# A nanobody on the helices of a UPF0342 protein

The starting design is a 125-residue nanobody that lies across the helices of its target, the UPF0342 protein BCM02_110129 from Paenibacillaceae. All structures here are computer models, and the effects on binding are predicted from them rather than measured.

Target sequence: MNVYDKAYDLAKALTDGEEAKALKAAQAAVDADPEAKRLMDDFRERQAQLQQQIMAGEEPSEDVMAGLSEQYESIARHPLIGRLFDAERRFSAVFDDVNRIISDALRSVAG

Starting nanobody: EVQLVESGGGLVQPGGSLRLSCAASGFPVSYFFMSWVRQAPGKGLEWIGRIDGYGDTAYNPSLKSLVTISRDNSKNTLYLQMNSLRAEDTATYYCARDKRIGIGTPGFNDEYAYWGQGTTVTVSS

Predicted starting complex, target first:
């Protein structure tokens, strides 16, 4: 059994699954709508900025976090963005499960 | 500053139930992914589940039927309800703040910035 063959099979299963297909379609729909794309890009930029602060060990202010939360709720009302957020959550759950399976197996090797 | 304090552990008989609490201070729990993790004696850490900023949960598939994660934002407190407890559920239970912000963040992250001290659950007849 070649571990690299199984890794490619896993990658194919992830990208061919219903959750990945829904995510691809939802992203394409947002990208094709200039208003939705602008709203989503603005949100992603702000989100990435705050995430970088947290990874650097900074504690963001409650006002900044509330502002991002308000922006999220506002743009999620756009039908295309709402569908994209839903698709991302569903795919993230699948990806989380796969990573935890791998992480659990790796603990037995190190331990 | 940022603190997480678990409580509600103790001795319980097999088949019993417990609800664990995680009181957070220094940040609103709804702004981060929050996880429950446990460590049985002599074993590694085992992820139980998580809750995001909108209340959506995900669980370790092997534990999904036994546990429920919930949150009370007004008390800034996270809960783990455990049912039908077995001897193998004996462990120290921790809540942890994920490095992911809980606002519209997709993807996966196994890294935790802050941990509580843990609360010990013993399941014994």
């Amino acid at each position: 059994m070649n571990v690299y063959d199984k890794a490619y099979d896993l990658a194919k299963a992830l990208t061919d699954g219903e959750e990945a297909k829904a995510l691809k379609a939802a992203q394409a729909a947002v990208d094709a709508d200039p208003e939705a794309k602008r709203l989503m890009d603005d949100f992603r930029e702000r989100q990435a900025q705050l995430q970088q602060q947290i990874m650097a060990g900074e504690e963001p202010s409650e006002d900044v976090m509330a502002g991002l939360s308000e922006q999220y709720e506002s743009i999620a009302r756009h039908p295309l963005i709402g569908r994209l957020f839903d698709a991302e959550r569903r795919f993230s759950a699948v990806f989380d499960d796969v990573n935890r399976i791998i992480s659990d197996a790796l603990r037995s090797v190190a331990g | 500053e940022v603190q997480l304090v678990e409580s509600g552990g103790g001795l319980v008989q097999p088949g019993g139930s417990l609800r664990l609490s995680c009181a957070a201070s220094g940040f609103p729990v709804s702004y981060f992914f929050m996880s429950w993790v446990r460590q049985a004696p002599g074993k590694g850490l085992e992820w139980i589940g998580r809750i995001d900023g909108y209340g959506d949960t995900a669980y370790n598939p092997s534990l999904k039927s036994l546990v429920t994660i919930s949150r009370d934002n007004s008390k800034n407190t996270l809960y783990l309800q455990m049912n039908s407890l077995r001897a193998e559920d004996t462990a120290t239970y921790y809540c942890a703040r994920d490095k992911r912000i809980g606002i519209g963040t997709p993807g996966f992250n196994d890294e935790y910035a802050y941990w509580g001290q843990g609360t010990t659950v013993t399941v014994s007849s």

The binder's third recognition loop, CDR3, supplies much of the interface. Its I101 and I103 rest on a largely nonpolar patch that includes target F43, L50, I54, M65 and L68, while its backbone hydrogen-bonds to target R44, Q47, Q51 and S92. CDR1 lies against target I54, E62 and M65. In CDR2, Y54 meets target Y72, and R50 forms a salt bridge with target D96.

Each candidate carries one or more swaps in the binder and is compared with the parent sequence, the best design up to that point.

## Position 100 and the CDR2 contacts

The first candidate is R100F in CDR3. The binder's arginine pairs with target D96 but also lies near a positive residue that shares its number, target R100. Engineered into the parent sequence, R100F tightens predicted binding and is carried forward.

The phenylalanine lies against target Q51 and M55. Elsewhere, binder Y54 gains a hydrogen bond to target S69 and contact with target E73, and binder G44 bonds to the backbone of target G111. Relief of charge repulsion may help in this setting, though the gain could also come from these wider adjustments.

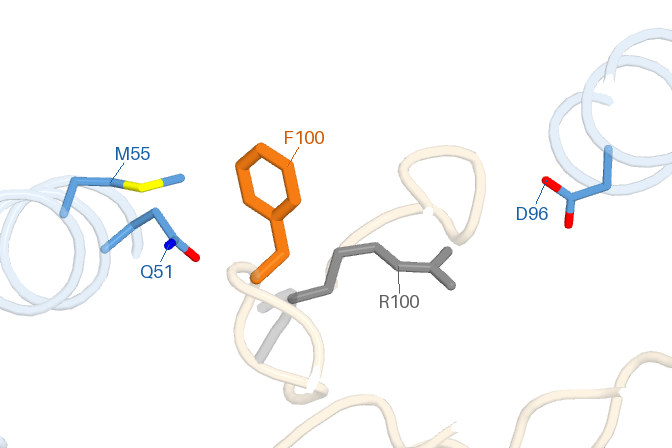
R100F near target Q51, M55 and D96, with the old side chain gray, the new one orange and target residues blue. The close-ups each come from a single predicted structure, whose polar contacts are dashed; a bond that most other predictions lack is treated as absent in the text.

The next candidate combines R50N and D52Y in CDR2, where R50 pairs with target D96 and D52 only grazes target R89. The affinity prediction comes back sharply down, and the model finds no reliable placement for the binder. Either the lost salt bridge or the added bulk of tyrosine could be responsible.

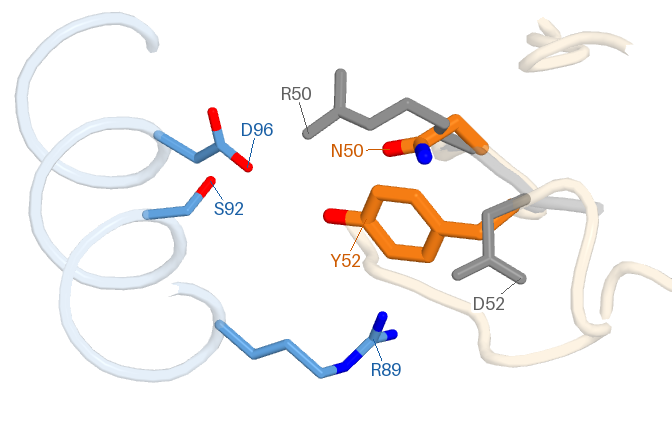
R50N and D52Y, overlaid on the parent pose near target R89, S92 and D96.

Y54K puts a flexible, positive side chain in place of the tyrosine that hydrogen-bonds to target S69 and leans on target Y72 and E73. Think of Y54K as a major downgrade to predicted binding. No convincing complex emerges. Lysine might seem a natural partner for target E73, but its charge apparently cannot replace a broad aromatic face.

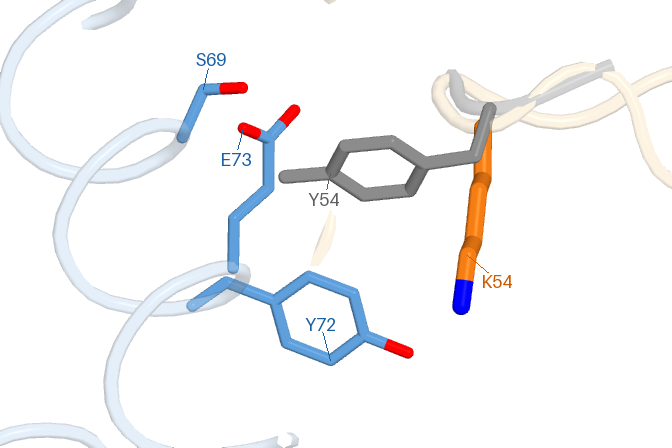
Y54K, overlaid on the parent pose near target S69, Y72 and E73.

Y54L offers the same target residues, S69, Y72 and E73, a branched hydrocarbon. Here the predicted consequence is that binding worsens greatly, and the binder's position becomes uncertain. Being hydrophobic seems insufficient at this site, which probably favors the flat shape and reach of tyrosine.

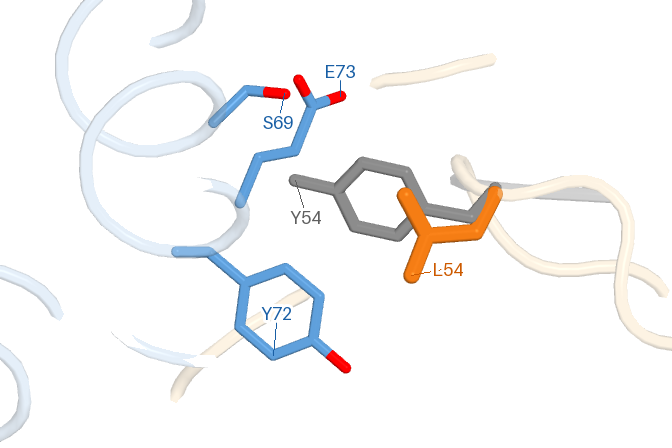
Y54L, overlaid on the parent pose beside target S69, Y72 and E73.

Another candidate joins Y54L to T105S and P106S in CDR3, where T105 hydrogen-bonds to target Q47 and P106 rests on target E88. For this variant, computed affinity falls far below that of the parent sequence, with no dependable pose. Y54L alone is already very costly, so the result shows only that the serines do not rescue it.

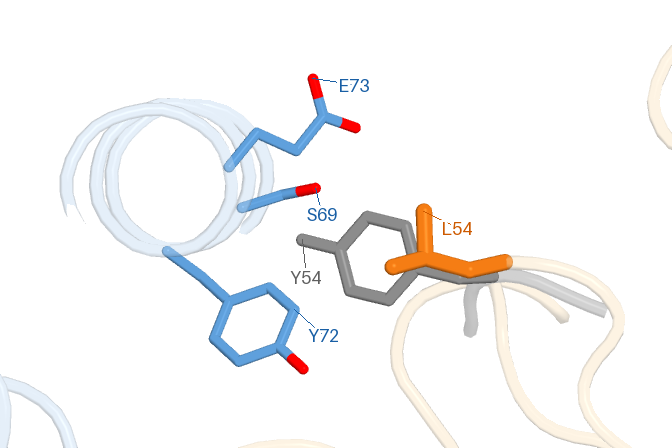
Y54L from the triple swap, overlaid on the parent pose near target S69, Y72 and E73.

## The nonpolar patch and the acidic sites

I101A shortens a CDR3 residue whose side chain touches target L50 and whose backbone bonds to target Q51. Built into the parent sequence, the swap is predicted to loosen binding severely. The model cannot settle on a placement. Alanine can make the same backbone bond, so the likely loss is the nonpolar bulk of isoleucine.

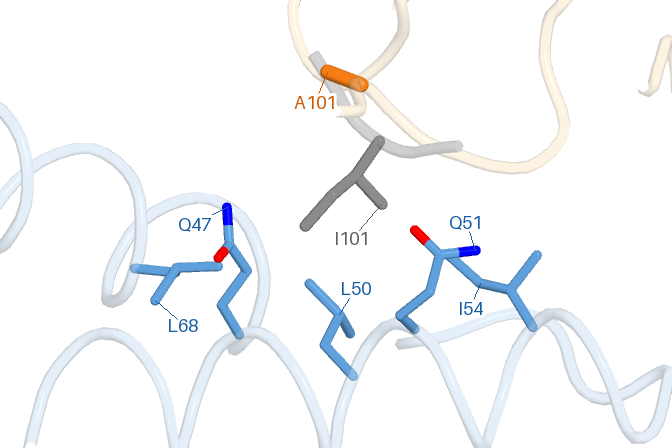
I101A, overlaid on the parent pose among target Q47, L50, Q51, I54 and L68.

R50N now appears alone, putting a short, neutral amide in place of the arginine that pairs with target D96. The call on predicted affinity is steeply down, again without a trustworthy pose. The earlier double swap therefore did not need D52Y to fare badly, and the salt bridge looks important.

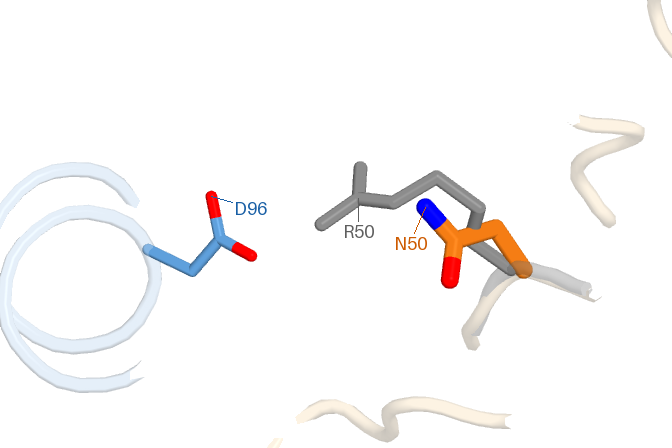
R50N, overlaid on the parent pose opposite target D96.

F27L alters a CDR1 residue that only brushes target E59. Read this swap as a large downgrade to expected binding, one that leaves the complex poorly defined. So faint a contact does not explain the result. The ring may instead support the shape of CDR1 from within.

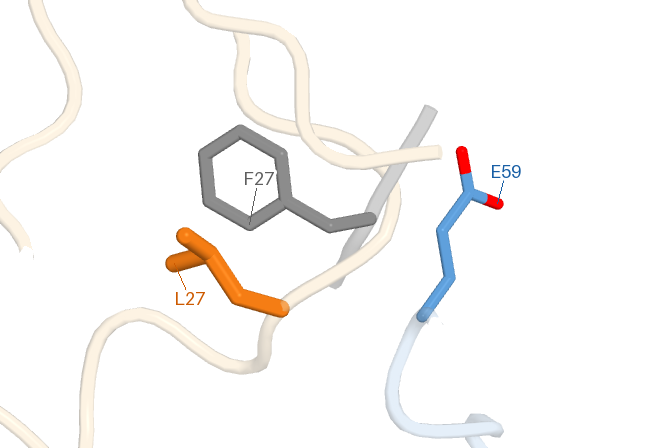
F27L beside target E59.

## Around target S92 and D96

G107I adds a branched side chain to a CDR3 glycine whose backbone hydrogen-bonds to target S92. The modelled consequence is that binding worsens. I107 finds no stable partner, and the bond to target S92 disappears. Other contacts shift too: binder E46 loses a salt bridge with target R107, which now bonds to the backbone of binder L45. Isoleucine may restrict the loop enough to change how the nanobody sits.

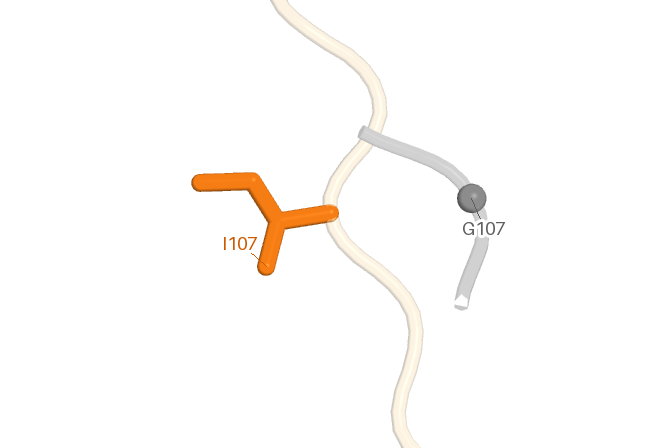
G107I, with the parent binder overlaid on the new pose and no target residue near enough to draw.

The next candidate carries P28T in CDR1 with T105S and F108V in CDR3. The old residues touch target E62, Q47 and F95, respectively. For this variant, predicted affinity rises, and all three swaps enter the parent sequence.

T28 hydrogen-bonds to target E62 through both side chain and backbone, whereas proline has no donor to offer. S105 keeps the bond to target Q47, V108 has no lasting contact, and binder P106 gains a backbone bond to target S92. Binder Y54 loses its bond to target S69, which suggests that bond is dispensable. The new bonding at target E62 is a plausible source of the gain, but no swap is isolated.

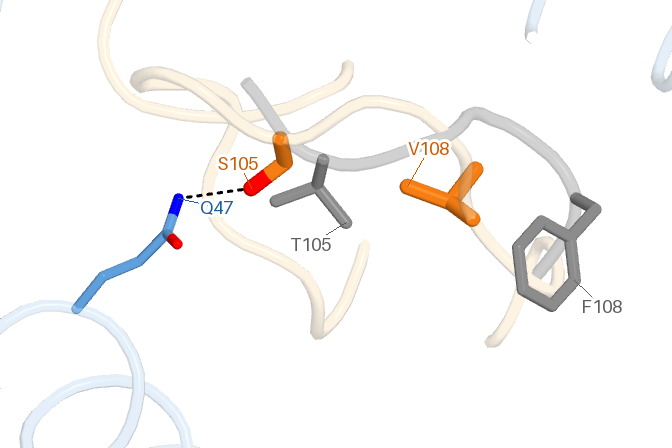
F108V and T105S with target Q47, the parent binder overlaid on the new pose.

P106S replaces the CDR3 proline that now both rests on target E88 and bonds to target S92. Introduced into the parent sequence, it greatly loosens modelled binding, and no clear pose results. The proline ring probably provides a packing surface while holding the loop in a useful shape, and serine does neither well.

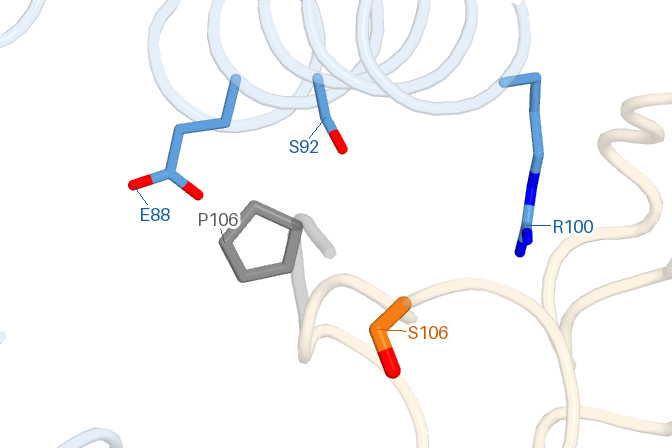
P106S, overlaid on the parent pose near target E88, S92 and R100.

R50K keeps the positive charge of the CDR2 arginine, which pairs with target D96 close to target R100. Predicted affinity registers a steep drop, and the binder cannot be placed with confidence. Since both asparagine and lysine fare badly, the site seems to need the reach and forked hydrogen-bonding head of arginine, beyond charge alone.

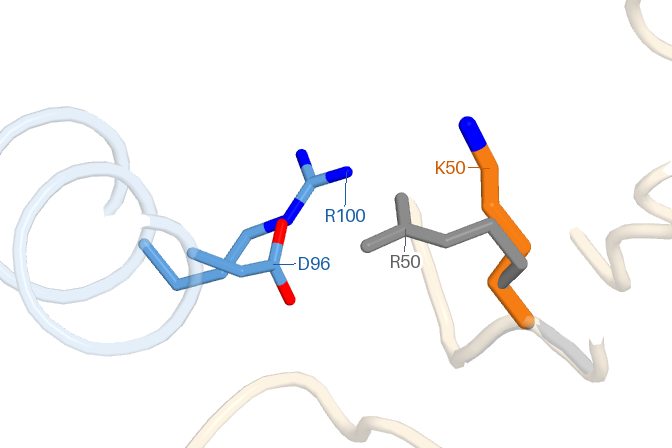
R50K, overlaid on the parent pose near target D96 and R100.

A58Y enlarges a CDR2 alanine that makes only glancing contact with target D96. Think of it as a severe downgrade to computed binding. With no reliable structure to inspect, the cause is uncertain, but a large ring here could crowd the salt bridge between binder R50 and target D96.

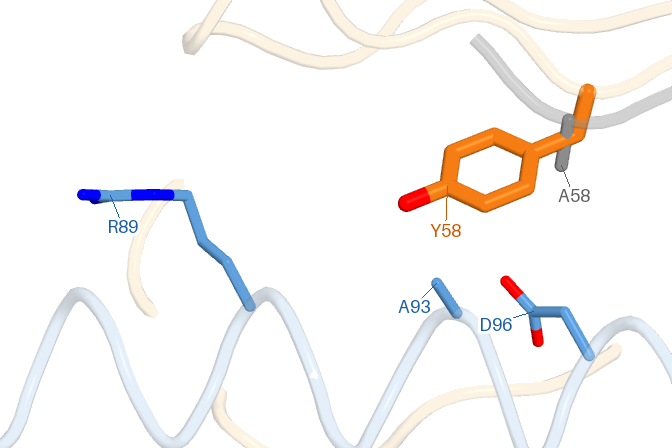
A58Y near target R89, A93 and D96.

## CDR3 beside target Q51 and F95

F100R restores the starting arginine, this time together with A113D. In the parent sequence, F100 lies against target Q51, and A113 has no regular partner. The predicted consequence of this pair is that binding improves, and both swaps are kept.

The new residues make only light contact, binder R100 with target Q51 and D113 with target I54. Binder I101, however, gains packing against target L50, Q51 and I54, while binder G104 loses its bond to target Q47. The restored arginine shows no sign of its earlier close approach to target R100, so the preference at this position probably depends on context. Better seating of I101 may explain the gain, though neither swap can be credited alone.

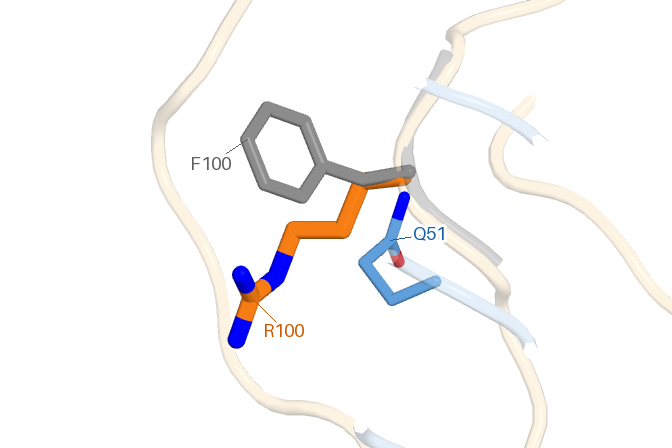
F100R beside target Q51.

I101Y comes paired with G107S. Binder I101 now nestles among target L50, Q51, I54 and M65, while G107 just reaches target S92. For this variant, expected affinity falls sharply, and the binding geometry is unresolved. Tyrosine may be too large for a site where alanine seems too small, although losing the glycine could also contribute.

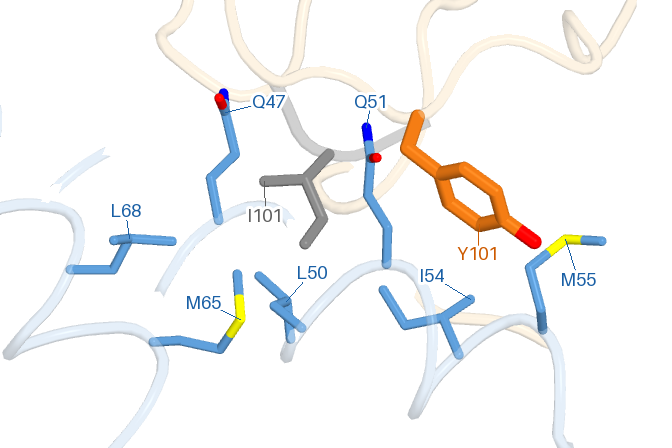
I101Y among target Q47, L50, Q51, I54, M55, M65 and L68.

V108P changes a CDR3 residue with no persistent target contact. Engineered into the parent sequence, it tightens predicted binding and is carried forward. Proline makes no steady contact either, so contacts do not explain the gain. Its restricted backbone may favor the loop's bound shape.

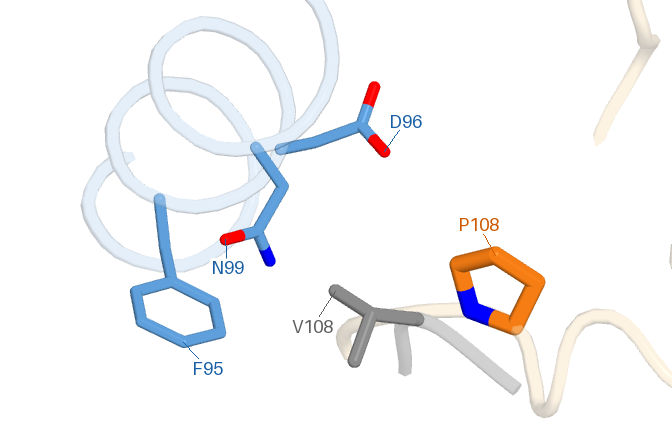
V108P near target F95, D96 and N99.

## Around target Y72, E88 and Q47

Y54L returns in the updated parent sequence, where the tyrosine both lies against and hydrogen-bonds to target Y72 and R89. The affinity prediction is strongly down. Leucine touches target Y72 and E73, but the hydrogen bonds and the contact with target R89 are gone, as is the bond from binder G104 to target R44. The repeated penalty suggests that the site favors a ring with a polar tip.

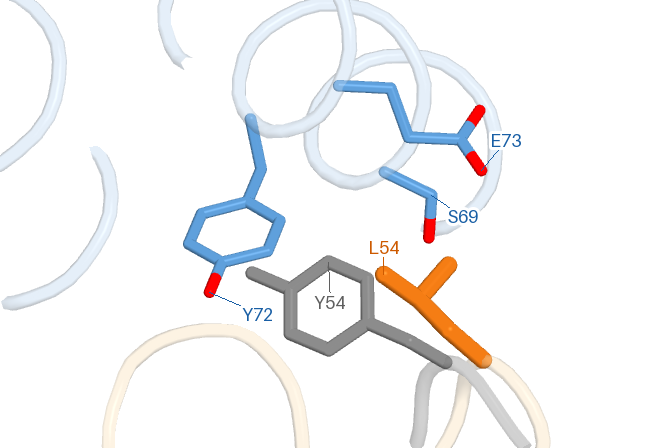
Y54L near target S69, Y72 and E73, the parent binder overlaid on the new pose.

Y54G with P106L changes that same tyrosine along with the proline that meets target E88 and S92. Regard the pair as a large downgrade to predicted binding. G54 has no stable contact, and L106 still touches target E88 but lacks the backbone bond to target S92. Binder I101 also loses contact with target L50. Both swaps plausibly cost something, but their shares cannot be separated.

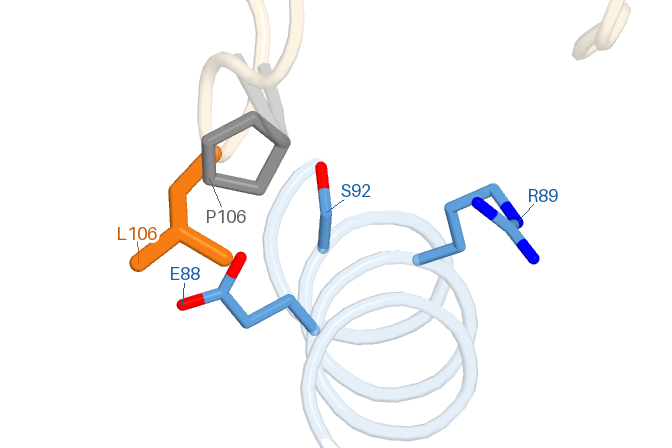
P106L near target E88, R89 and S92.

G104M gives a long side chain to the CDR3 glycine whose backbone bonds to target R44. The computed consequence is that binding worsens greatly. Methionine lies against target Q47 and Q51, but the bond to target R44 is lost, and binder I101 no longer packs against target Q51. The added side chain appears to displace interactions worth more than those it makes.

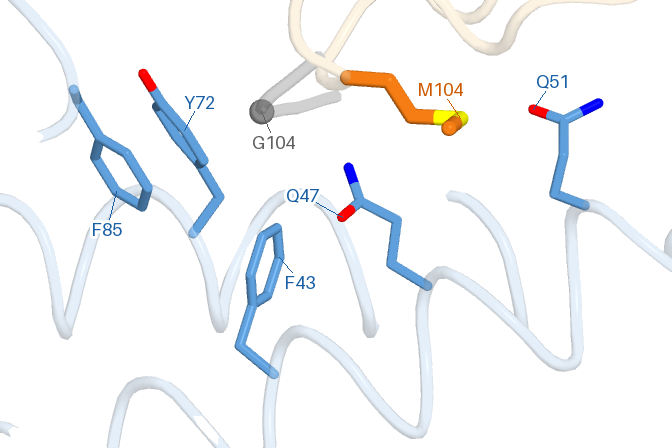
G104M among target F43, Q47, Q51, Y72 and F85.

## The whole interface

The best design overall is the V108P candidate, which is predicted to bind far better than the start and has a confidently modelled interface. Its net swaps are P28T, T105S, F108P and A113D, with position 100 back at arginine.

Final nanobody: EVQLVESGGGLVQPGGSLRLSCAASGFTVSYFFMSWVRQAPGKGLEWIGRIDGYGDTAYNPSLKSLVTISRDNSKNTLYLQMNSLRAEDTATYYCARDKRIGIGSPGPNDEYDYWGQGTTVTVSS

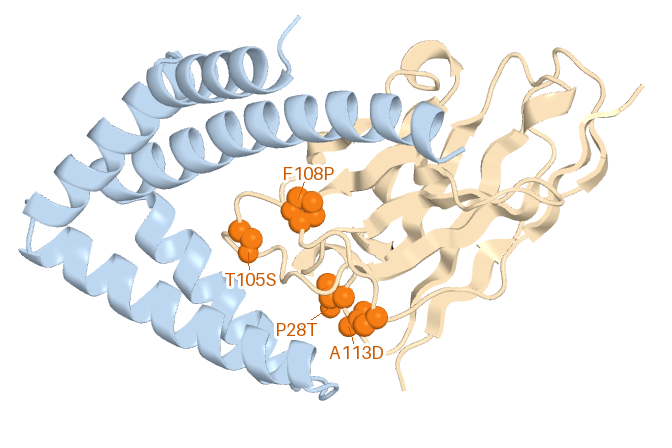
The final complex, with the target pale blue, the binder pale orange and side chains that differ from the start as orange spheres.

The predictions favor a binder whose CDR3 fits nonpolar side chains against the target's helices while bonding to them through its backbone. Position 101 suits a medium, branched residue such as isoleucine. I103 covers target F43, L68 and Y72, although no swap tests it. The loop does best with glycine at 104 and 107 and proline at 106 and 108, while either serine or threonine at 105 reaches target Q47.

Outside CDR3, the models favor arginine at 50 opposite target D96, tyrosine at 54 against target Y72 and R89, and phenylalanine at 27. Threonine at 28 offers hydrogen bonds to target E62, though its benefit, like that of D113, is seen only alongside other swaps.

The predictions argue against lysine or asparagine at binder position 50, losing the aromatic ring at 27 or 54, resizing 101, replacing the proline at 106, and adding bulk at 58, 104 or 107.